# Shaping a minibinder for a Deinococcus acetyltransferase

A tryptophan sits in a loop of the target, a GNAT family N-acetyltransferase from Deinococcus, offering its broad ring to a binder. Around it lie hydrophobic patches, several arginines and exposed backbone. Our 90-residue minibinder meets this site with its third, fourth and fifth helices and a long tail loop. Every structure and outcome here is a computed prediction, untested by experiment.

Target sequence: MPSPEFRRLTDVSLSEIVALQNHPLVRRTLPLAREAMTEDGARDFVKGKERLWAEHGYGPWAFFLGGKFVGWGGLQPEGLPSGEVEADLGLIVHPEYWGLGRQLYPEIVRRAFEDMGLPAITVLLPISRPGARSLKRLGYVTEGEIDYAGVRFIKYRLTSTG

Starting binder: MEEYLKEFRELIDKFDIKKMKKFLKKVSKEHPEFGEFELQVLNKMEEVGISRETISKILENLIDAYEKDEDLFVFDFPVFFGPSYYYFYN

Modelled complex:
Amino acid sequence: MPSPEFRRLTDVSLSEIVALQNHPLVRRTLPLAREAMTEDGARDFVKGKERLWAEHGYGPWAFFLGGKFVGWGGLQPEGLPSGEVEADLGLIVHPEYWGLGRQLYPEIVRRAFEDMGLPAITVLLPISRPGARSLKRLGYVTEGEIDYAGVRFIKYRLTSTG
Amino acid sequence: MEEYLKEFRELIDKFDIKKMKKFLKKVSKEHPEFGEFELQVLNKMEEVGISRETISKILENLIDAYEKDEDLFVFDFPVFFGPSYYYFYN
């Protein structure tokens, strides 16, 4: 099976981004996505993600299989009320490619700790998503519940070993 | 869990949606990280009219992923970035 290629969101057409972000199964899993994304919205979305790269030296990637855009995600700087910035892990994969996470996740973590030298990464799961046992077995420690705009999440942290 | 996944594959082959839902509900009570979210996804696929071929493909991909590494399975569904990005950054 081919390995996914990590590119940038600027390598993806706006129509492909719109198609993924408006997919009913993807929207079902994005509790804060209230309006359908337009092509203008996708343009602003890509600009915002590239701004993160410029400001922090890292940001989300676009994933390709055999030259086809299949999802986006990786690490995104997330600002805290304290003023600190955390590397937040996210993955949005086209539903027909669900199952790809086992190839994406280890490489994202390797890049975070080995290539970028980040001290930790975070994962936020909505309360509705089971995952606590798996994340604990992968070495994550829960940091409790967080409420964003009326949606409850559990925050998990993985620190770099060494 | 191997016998549960074999049974689920048989239900997918028959494409018996009602039995698939009942099976996923049963499995989710015994296995906290498989069944509940898949049931929600199956319900949504049915609601929006996803084709039988695509439903079967998605479900079989999820079974294969779980069998290969149950701990990484959490990453085979979308994992959110911090919600403030979707809400406050454009």

Each variant makes swaps in the binder and is compared with the working design, the best one up to that point.

## Phe75→Ile and Tyr86→Val

What happens when aromatic residues in helix 5 and the tail become smaller, branched ones?

Result: Predicted affinity is lower. Phe75 nestles among target Leu89, Leu91, Tyr105, Val123 and Leu135, whereas isoleucine only grazes target Gly101. Val86 trades target Leu30 for Leu32 and Tyr148. The vacated hydrophobic pocket is a likely cost, though the swaps are not tested separately.

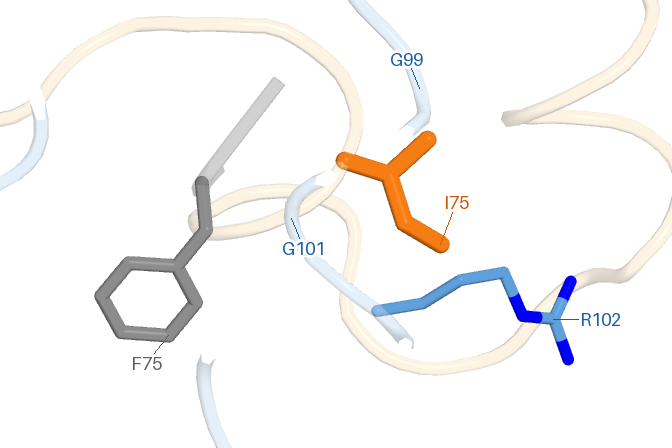
Phe75→Ile near target Gly99, Gly101 and Arg102, with the old side chain gray, the new one orange and target residues blue. Here and below, any dashes link polar atoms that lie close in one sampled model; the description keeps to bonds found in a majority of the models.

## Lys44→Gln and Glu70→Leu

Can helices 3 and 5 each give up a charge?

Result: The variant ranks lower. Lys44 lies against target Leu25 and Arg28, and glutamine keeps only Arg28. Position 70 is marginal with either side chain. Binder Gln40 loses its hydrogen bond to target Arg28, while binder Glu47 gains a salt bridge there. These mixed changes leave the cause unclear.

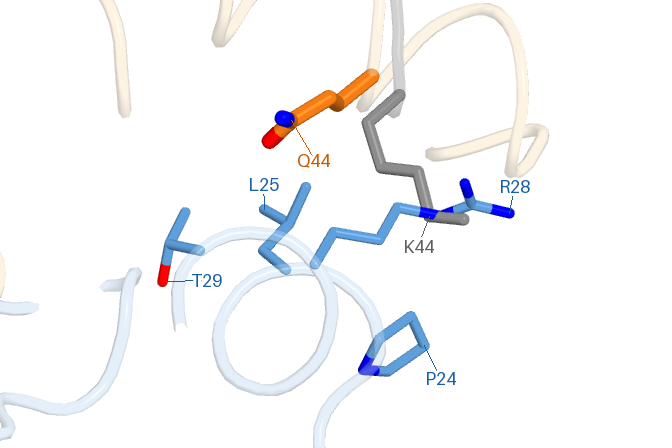
Lys44→Gln beside target Leu25, Arg28 and Thr29.

## Asn61→Trp and Tyr86→Met

How does a large ring in helix 4 fare alongside a flexible tail residue?

Result: The variant falls far behind in the prediction. Asn61 donates a hydrogen bond to the backbone of target Glu96, and Tyr86 touches target Leu30. After the swaps, the binder cannot be placed reliably. Tryptophan may be too bulky for that backbone bond, but methionine could contribute too.

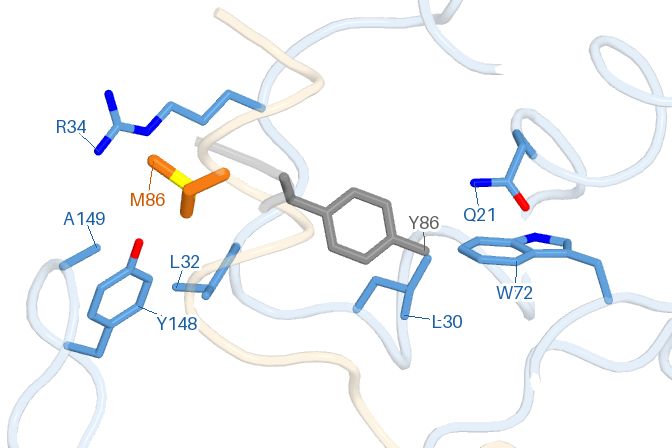
Tyr86→Met with target Leu30, Leu32 and Tyr148.

## Thr54→Ala and Ile58→Leu

Does helix 4 tolerate a shortened side chain and a reshaped one?

Result: This pair is predicted to impair binding. Leu58 retains isoleucine's contacts with target Pro95 and Trp98, but alanine loses threonine's touch on target Glu96. Binder Lys57 and Asn61 also lose their salt bridge and hydrogen bond to Glu96, suggesting that the helix settles differently.

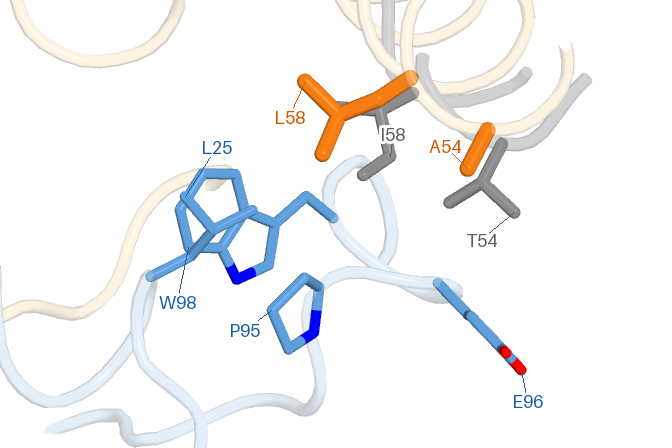
Ile58→Leu and Thr54→Ala near target Pro95, Glu96 and Trp98.

## Asp76→Trp and Tyr86→His

What if helix 5 exchanges an acid for a ring while the tail takes a histidine?

Result: The variant is inferior by the score. Asp76 hydrogen-bonds to the backbone of target Gly99, Leu100 and Gly101, while tryptophan merely brushes target Trp98. His86 keeps target Leu30, adds Pro31 and bonds to the backbone of Leu32. That gain apparently cannot offset losing a compact hydrogen-bond acceptor at 76.

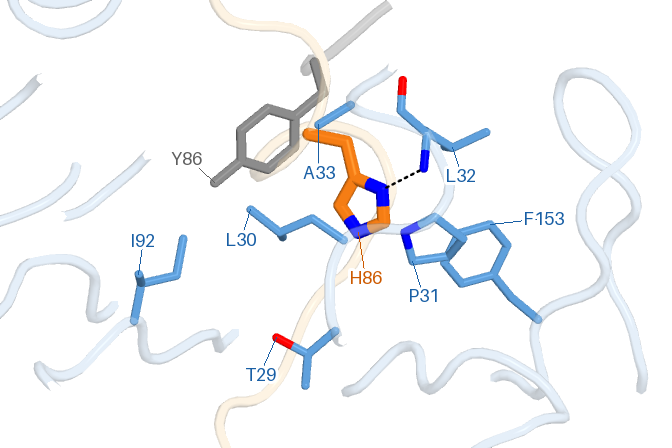
Tyr86→His beside target Leu30, Pro31 and Leu32.

## Lys44→Ile and Lys57→Ser

How much do these lysines in helices 3 and 4 matter?

Result: Predicted affinity is about the same. Ile44 keeps target Arg28 but leaves Leu25, and Ser57 gives up the salt bridge to target Glu96. Binder Glu47 meanwhile pairs with target Arg28, which may compensate. Neither lysine appears essential. With no variant yet ahead, the starting binder remains the working design.

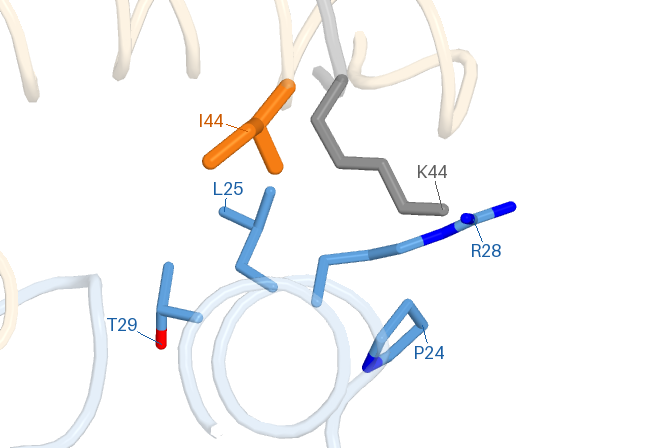
Lys44→Ile near target Leu25 and Arg28.

## Tyr85→Phe and Tyr87→Lys

What follows when one tail tyrosine loses its hydroxyl and another becomes lysine?

Result: The variant ranks higher. Phe85 keeps target Phe45 and adds Trp72, an aromatic setting that plausibly suits a nonpolar ring. Tyr87 only skims target Ala149, and lysine finds no lasting partner. Binder Phe81 also gains target Leu91 and Ile92. Both swaps enter the working design and share the credit.

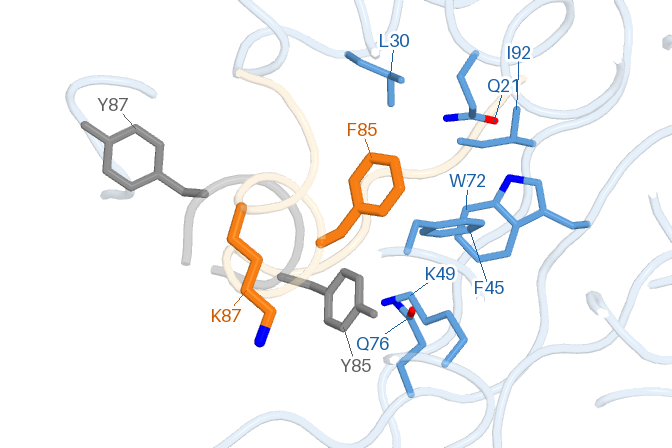
Tyr85→Phe and Tyr87→Lys, with target Phe45, Trp72 and Ile92.

## Asn61→Ser and Ala65→Ile

Can helix 4 shrink at one position and grow a turn later?

Result: Predicted affinity is far lower. Asn61 bonds to the backbone of target Glu96, and Ala65 lightly touches target Gly99 and Arg102. The variant yields no trustworthy complex. Serine may be too short for the bond, or isoleucine may crowd the target loop.

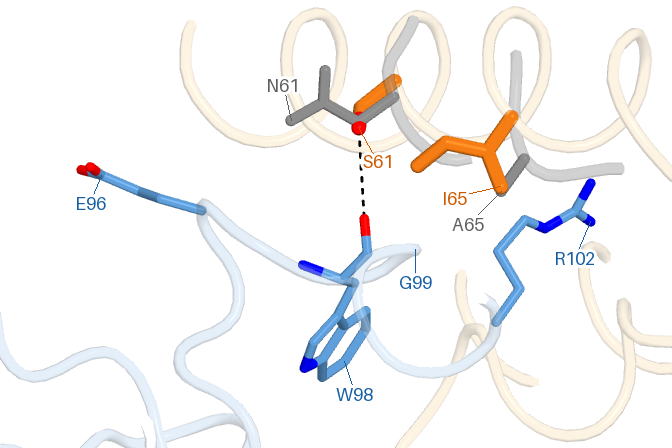
Ala65→Ile and Asn61→Ser near target Glu96, Gly99 and Arg102.

## Lys44→Phe and Asp76→Glu

What do a ring in helix 3 and a longer acid in helix 5 bring?

Result: The prediction is essentially level. Phe44 keeps target Arg28 and exchanges Leu25 for Thr29. Glu76 preserves aspartate's backbone bonds to target Leu100 and Gly101 and extends them to Gly99 and Arg102. Binder Gln40, however, lets go of target Arg28. Extra hydrogen bonds need not mean a better design.

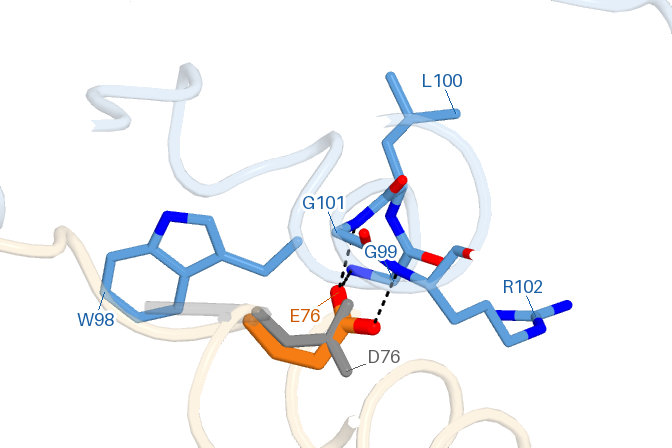
Asp76→Glu beside target Gly99, Leu100, Gly101 and Arg102.

## Ile58→Val and Lys68→Arg

How do two chemically conservative swaps in helix 4 fare?

Result: They are predicted to impair binding severely. Val58 retains target Trp98 but loses Pro95. Arg68 touches target Arg102, as lysine does, but now the positive charges sit close together. Repulsion and reduced hydrophobic contact may both contribute.

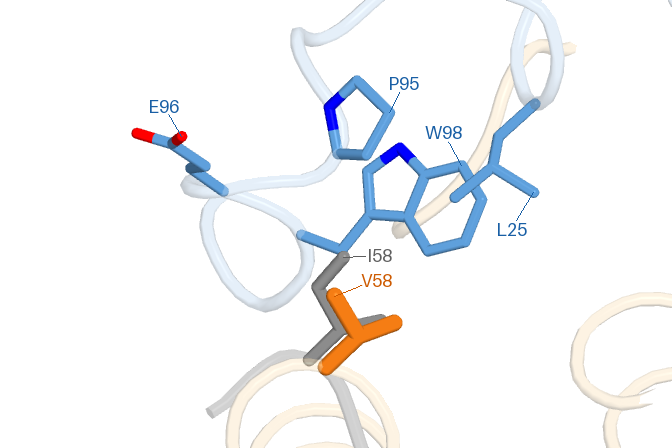
Ile58→Val near target Pro95 and Trp98.

## Phe37→Ile and Asp76→Ser

What happens with smaller side chains in helices 3 and 5?

Result: The variant comes out ahead in the prediction. Ile37 keeps target Arg129 and moves from Thr29 to Pro130, which binder Glu36 now touches too. Ser76 replaces aspartate's bonds to target Leu100 and Gly101 with a backbone-to-backbone bond to Gly99. Smaller residues may let the helices seat better, though neither swap is isolated. Both join the working design.

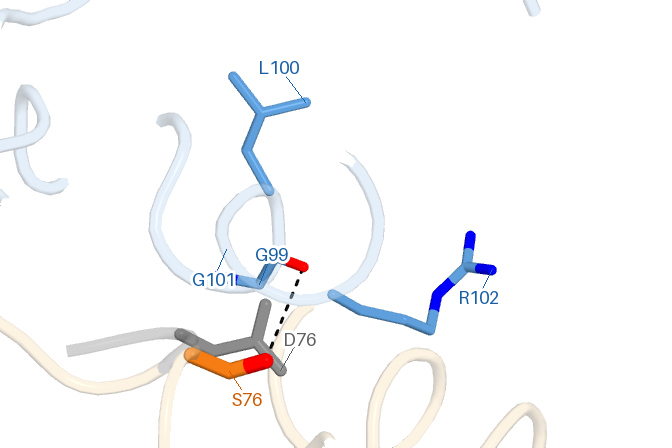
Asp76→Ser beside target Gly99, Leu100 and Gly101.

## Phe75→Lys and Phe77→Tyr

Can neighboring phenylalanines in helix 5 and the tail become more polar?

Result: This variant ranks lower. Lys75 keeps target Tyr105 but loses Leu89, Gly101, Val123 and Leu135. Tyr77 preserves contact with target Thr29, Trp98 and Arg129, adding a backbone bond to the last. Suspicion falls on lysine, since a charge is poorly suited to a hydrophobic pocket.

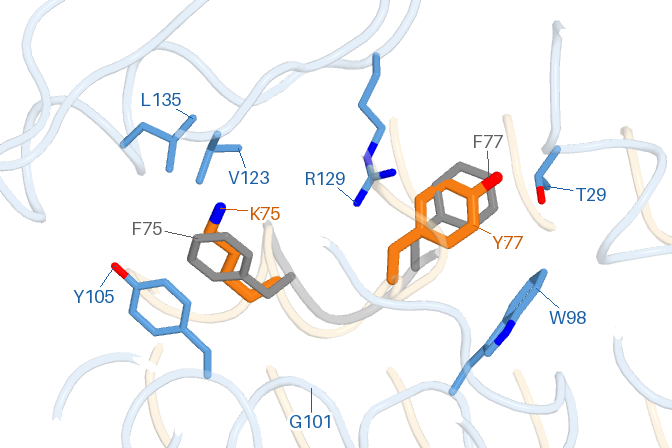
Phe75→Lys and Phe77→Tyr among target Trp98, Tyr105, Val123, Arg129 and Leu135.

## Glu33→Leu and Leu62→Val

What if helix 3 trades an acid for leucine while helix 4 trades leucine for valine?

Result: The variant comes out behind in the prediction. Glu33 hydrogen-bonds to the backbone of target Ala132, Arg133 and Ser134 and to the serine's side chain. Leucine cannot make those bonds and touches only target Pro130. Val62 loses leucine's contact with target Trp98. Either loss could matter.

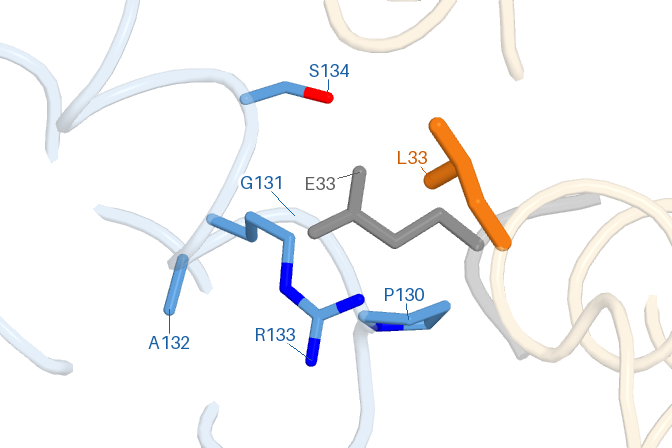
Glu33→Leu near target Pro130, Arg133 and Ser134.

## Val48→Ile and Tyr86→Leu

How do different aliphatic residues fare in helix 3 and the tail?

Result: The variant ranks about level. Ile48 covers target Pro24, Leu25 and Arg28, just as valine does. Position 86 shifts from target Leu30 and Leu32 to Pro31, Tyr148 and Phe153. One hydrophobic patch seems to substitute for another, and the working design stays.

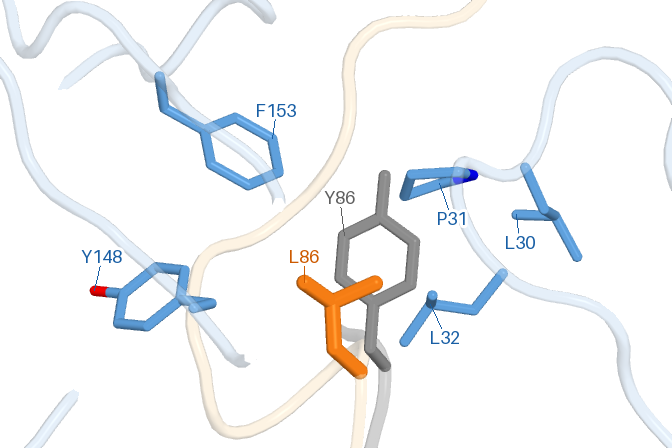
Tyr86→Leu among target Leu30, Pro31, Leu32, Tyr148 and Phe153.

## Phe81→Gly and Tyr89→Phe

What happens when the tail sheds a whole ring and a hydroxyl?

Result: Predicted affinity is higher. Phe81 rests against target Leu30 and Ile92, while glycine makes only glancing contacts. Position 89 leaves target Gln21, Leu30 and Ala33 for the hydrophobic group of Phe45, Trp72 and Ile92. Binder Pro78 gains a backbone bond to target Val93. Glycine may supply the room and flexibility for this rearrangement. The swaps are carried forward together.

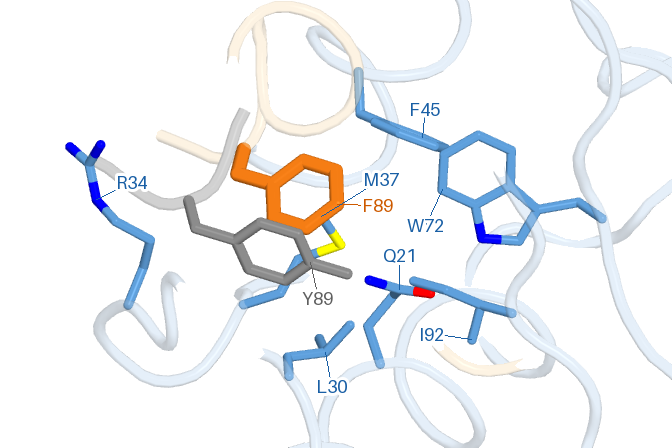
Tyr89→Phe with target Gln21, Leu30, Phe45, Trp72 and Ile92.

## Glu47→Thr and Val48→Met

Can adjacent positions in helix 3 take a neutral polar residue and a longer hydrophobic one?

Result: By the score, little changes. Thr47 replaces glutamate's salt bridge to target Arg28 with a hydrogen bond. Met48 keeps valine's contacts with target Pro24, Leu25 and Arg28. This edge of the site appears accommodating, but neither swap is retained.

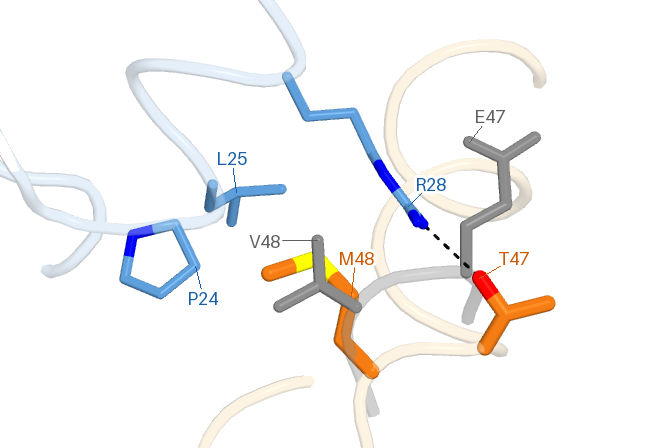
Val48→Met and Glu47→Thr beside target Pro24, Leu25 and Arg28.

## Glu33→Phe and Val74→Ala

How does a ring in helix 3 combine with a trimmed residue in helix 5?

Result: The variant is inferior by the score. Phe33 touches target Pro130, Gly131 and Ser134 but forfeits glutamate's hydrogen bonds to Arg133 and Ser134. Ala74 keeps its backbone bond to target Arg129 while trading Gly131 and Ser134 for Leu135. As with leucine at 33, nonpolar contact seems a poor replacement for those bonds, though alanine may share the blame.

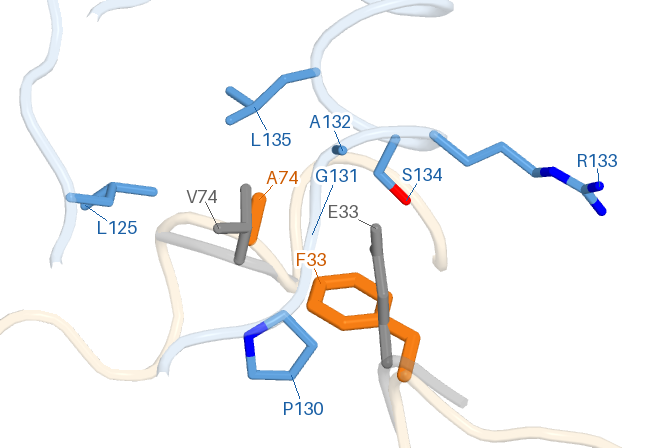
Glu33→Phe and Val74→Ala near target Gly131, Arg133, Ser134 and Leu135.

## Asn61→His and Phe77→Tyr

What do polar rings do in helix 4 and the tail?

Result: Predicted affinity holds roughly steady. His61 preserves asparagine's hydrogen bond to the backbone of target Glu96. Tyr77 matches phenylalanine against target Thr29, Trp98 and Arg129. Its tolerance here supports the inference that Lys75 causes the earlier drop. The working design is unchanged.

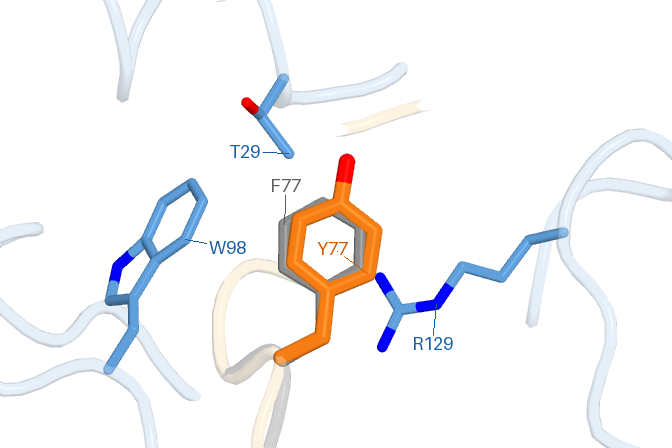
Phe77→Tyr among target Thr29, Trp98 and Arg129.

## The final design

The best design carries Phe37→Ile, Asp76→Ser, Phe81→Gly, Tyr85→Phe, Tyr87→Lys and Tyr89→Phe. It ranks far higher than the starting binder, and its interface is predicted with confidence.

Final binder: MEEYLKEFRELIDKFDIKKMKKFLKKVSKEHPEFGEIELQVLNKMEEVGISRETISKILENLIDAYEKDEDLFVFSFPVFGGPSFYKFFN

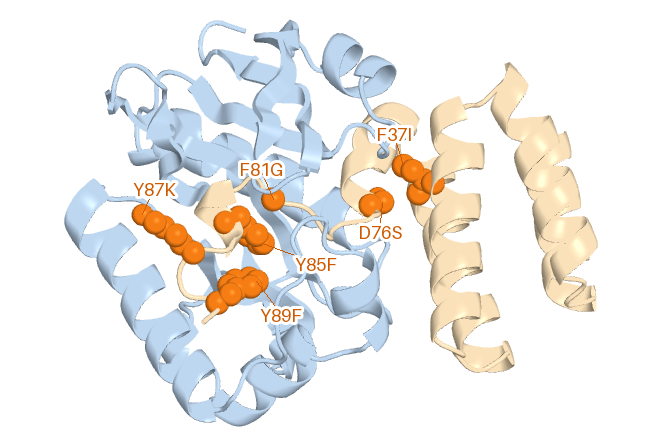
The whole final complex, with the target pale blue, the binder pale orange and side chains that differ from the start shown as orange spheres.

## What this target wants from a binder

The predictions favor hydrophobic anchors. Binder Phe75 fills the pocket of target Leu89, Tyr105, Val123 and Leu135. Binder Val41, Leu62 and an aromatic residue at 77 gather around target Trp98, with Ile58 against target Pro95 and Ile37 against target Pro130. In the tail, Phe85 and Phe89, accompanied by Gly81, meet target Trp72 and Ile92.

They also favor polar partners for exposed backbone: glutamate at binder position 33 for target Arg133 and Ser134, asparagine or histidine at 61 for target Glu96, and serine or an acid at 76 near target Gly99. Binder positions 47 and 48 allow more freedom.

Since swaps come in pairs, the warnings are inferences. The predictions discourage isoleucine or lysine at binder position 75, nonpolar residues at 33, tryptophan at 61 or 76, serine at 61 with isoleucine at 65, and valine at 58 with an arginine at 68 close to target Arg102.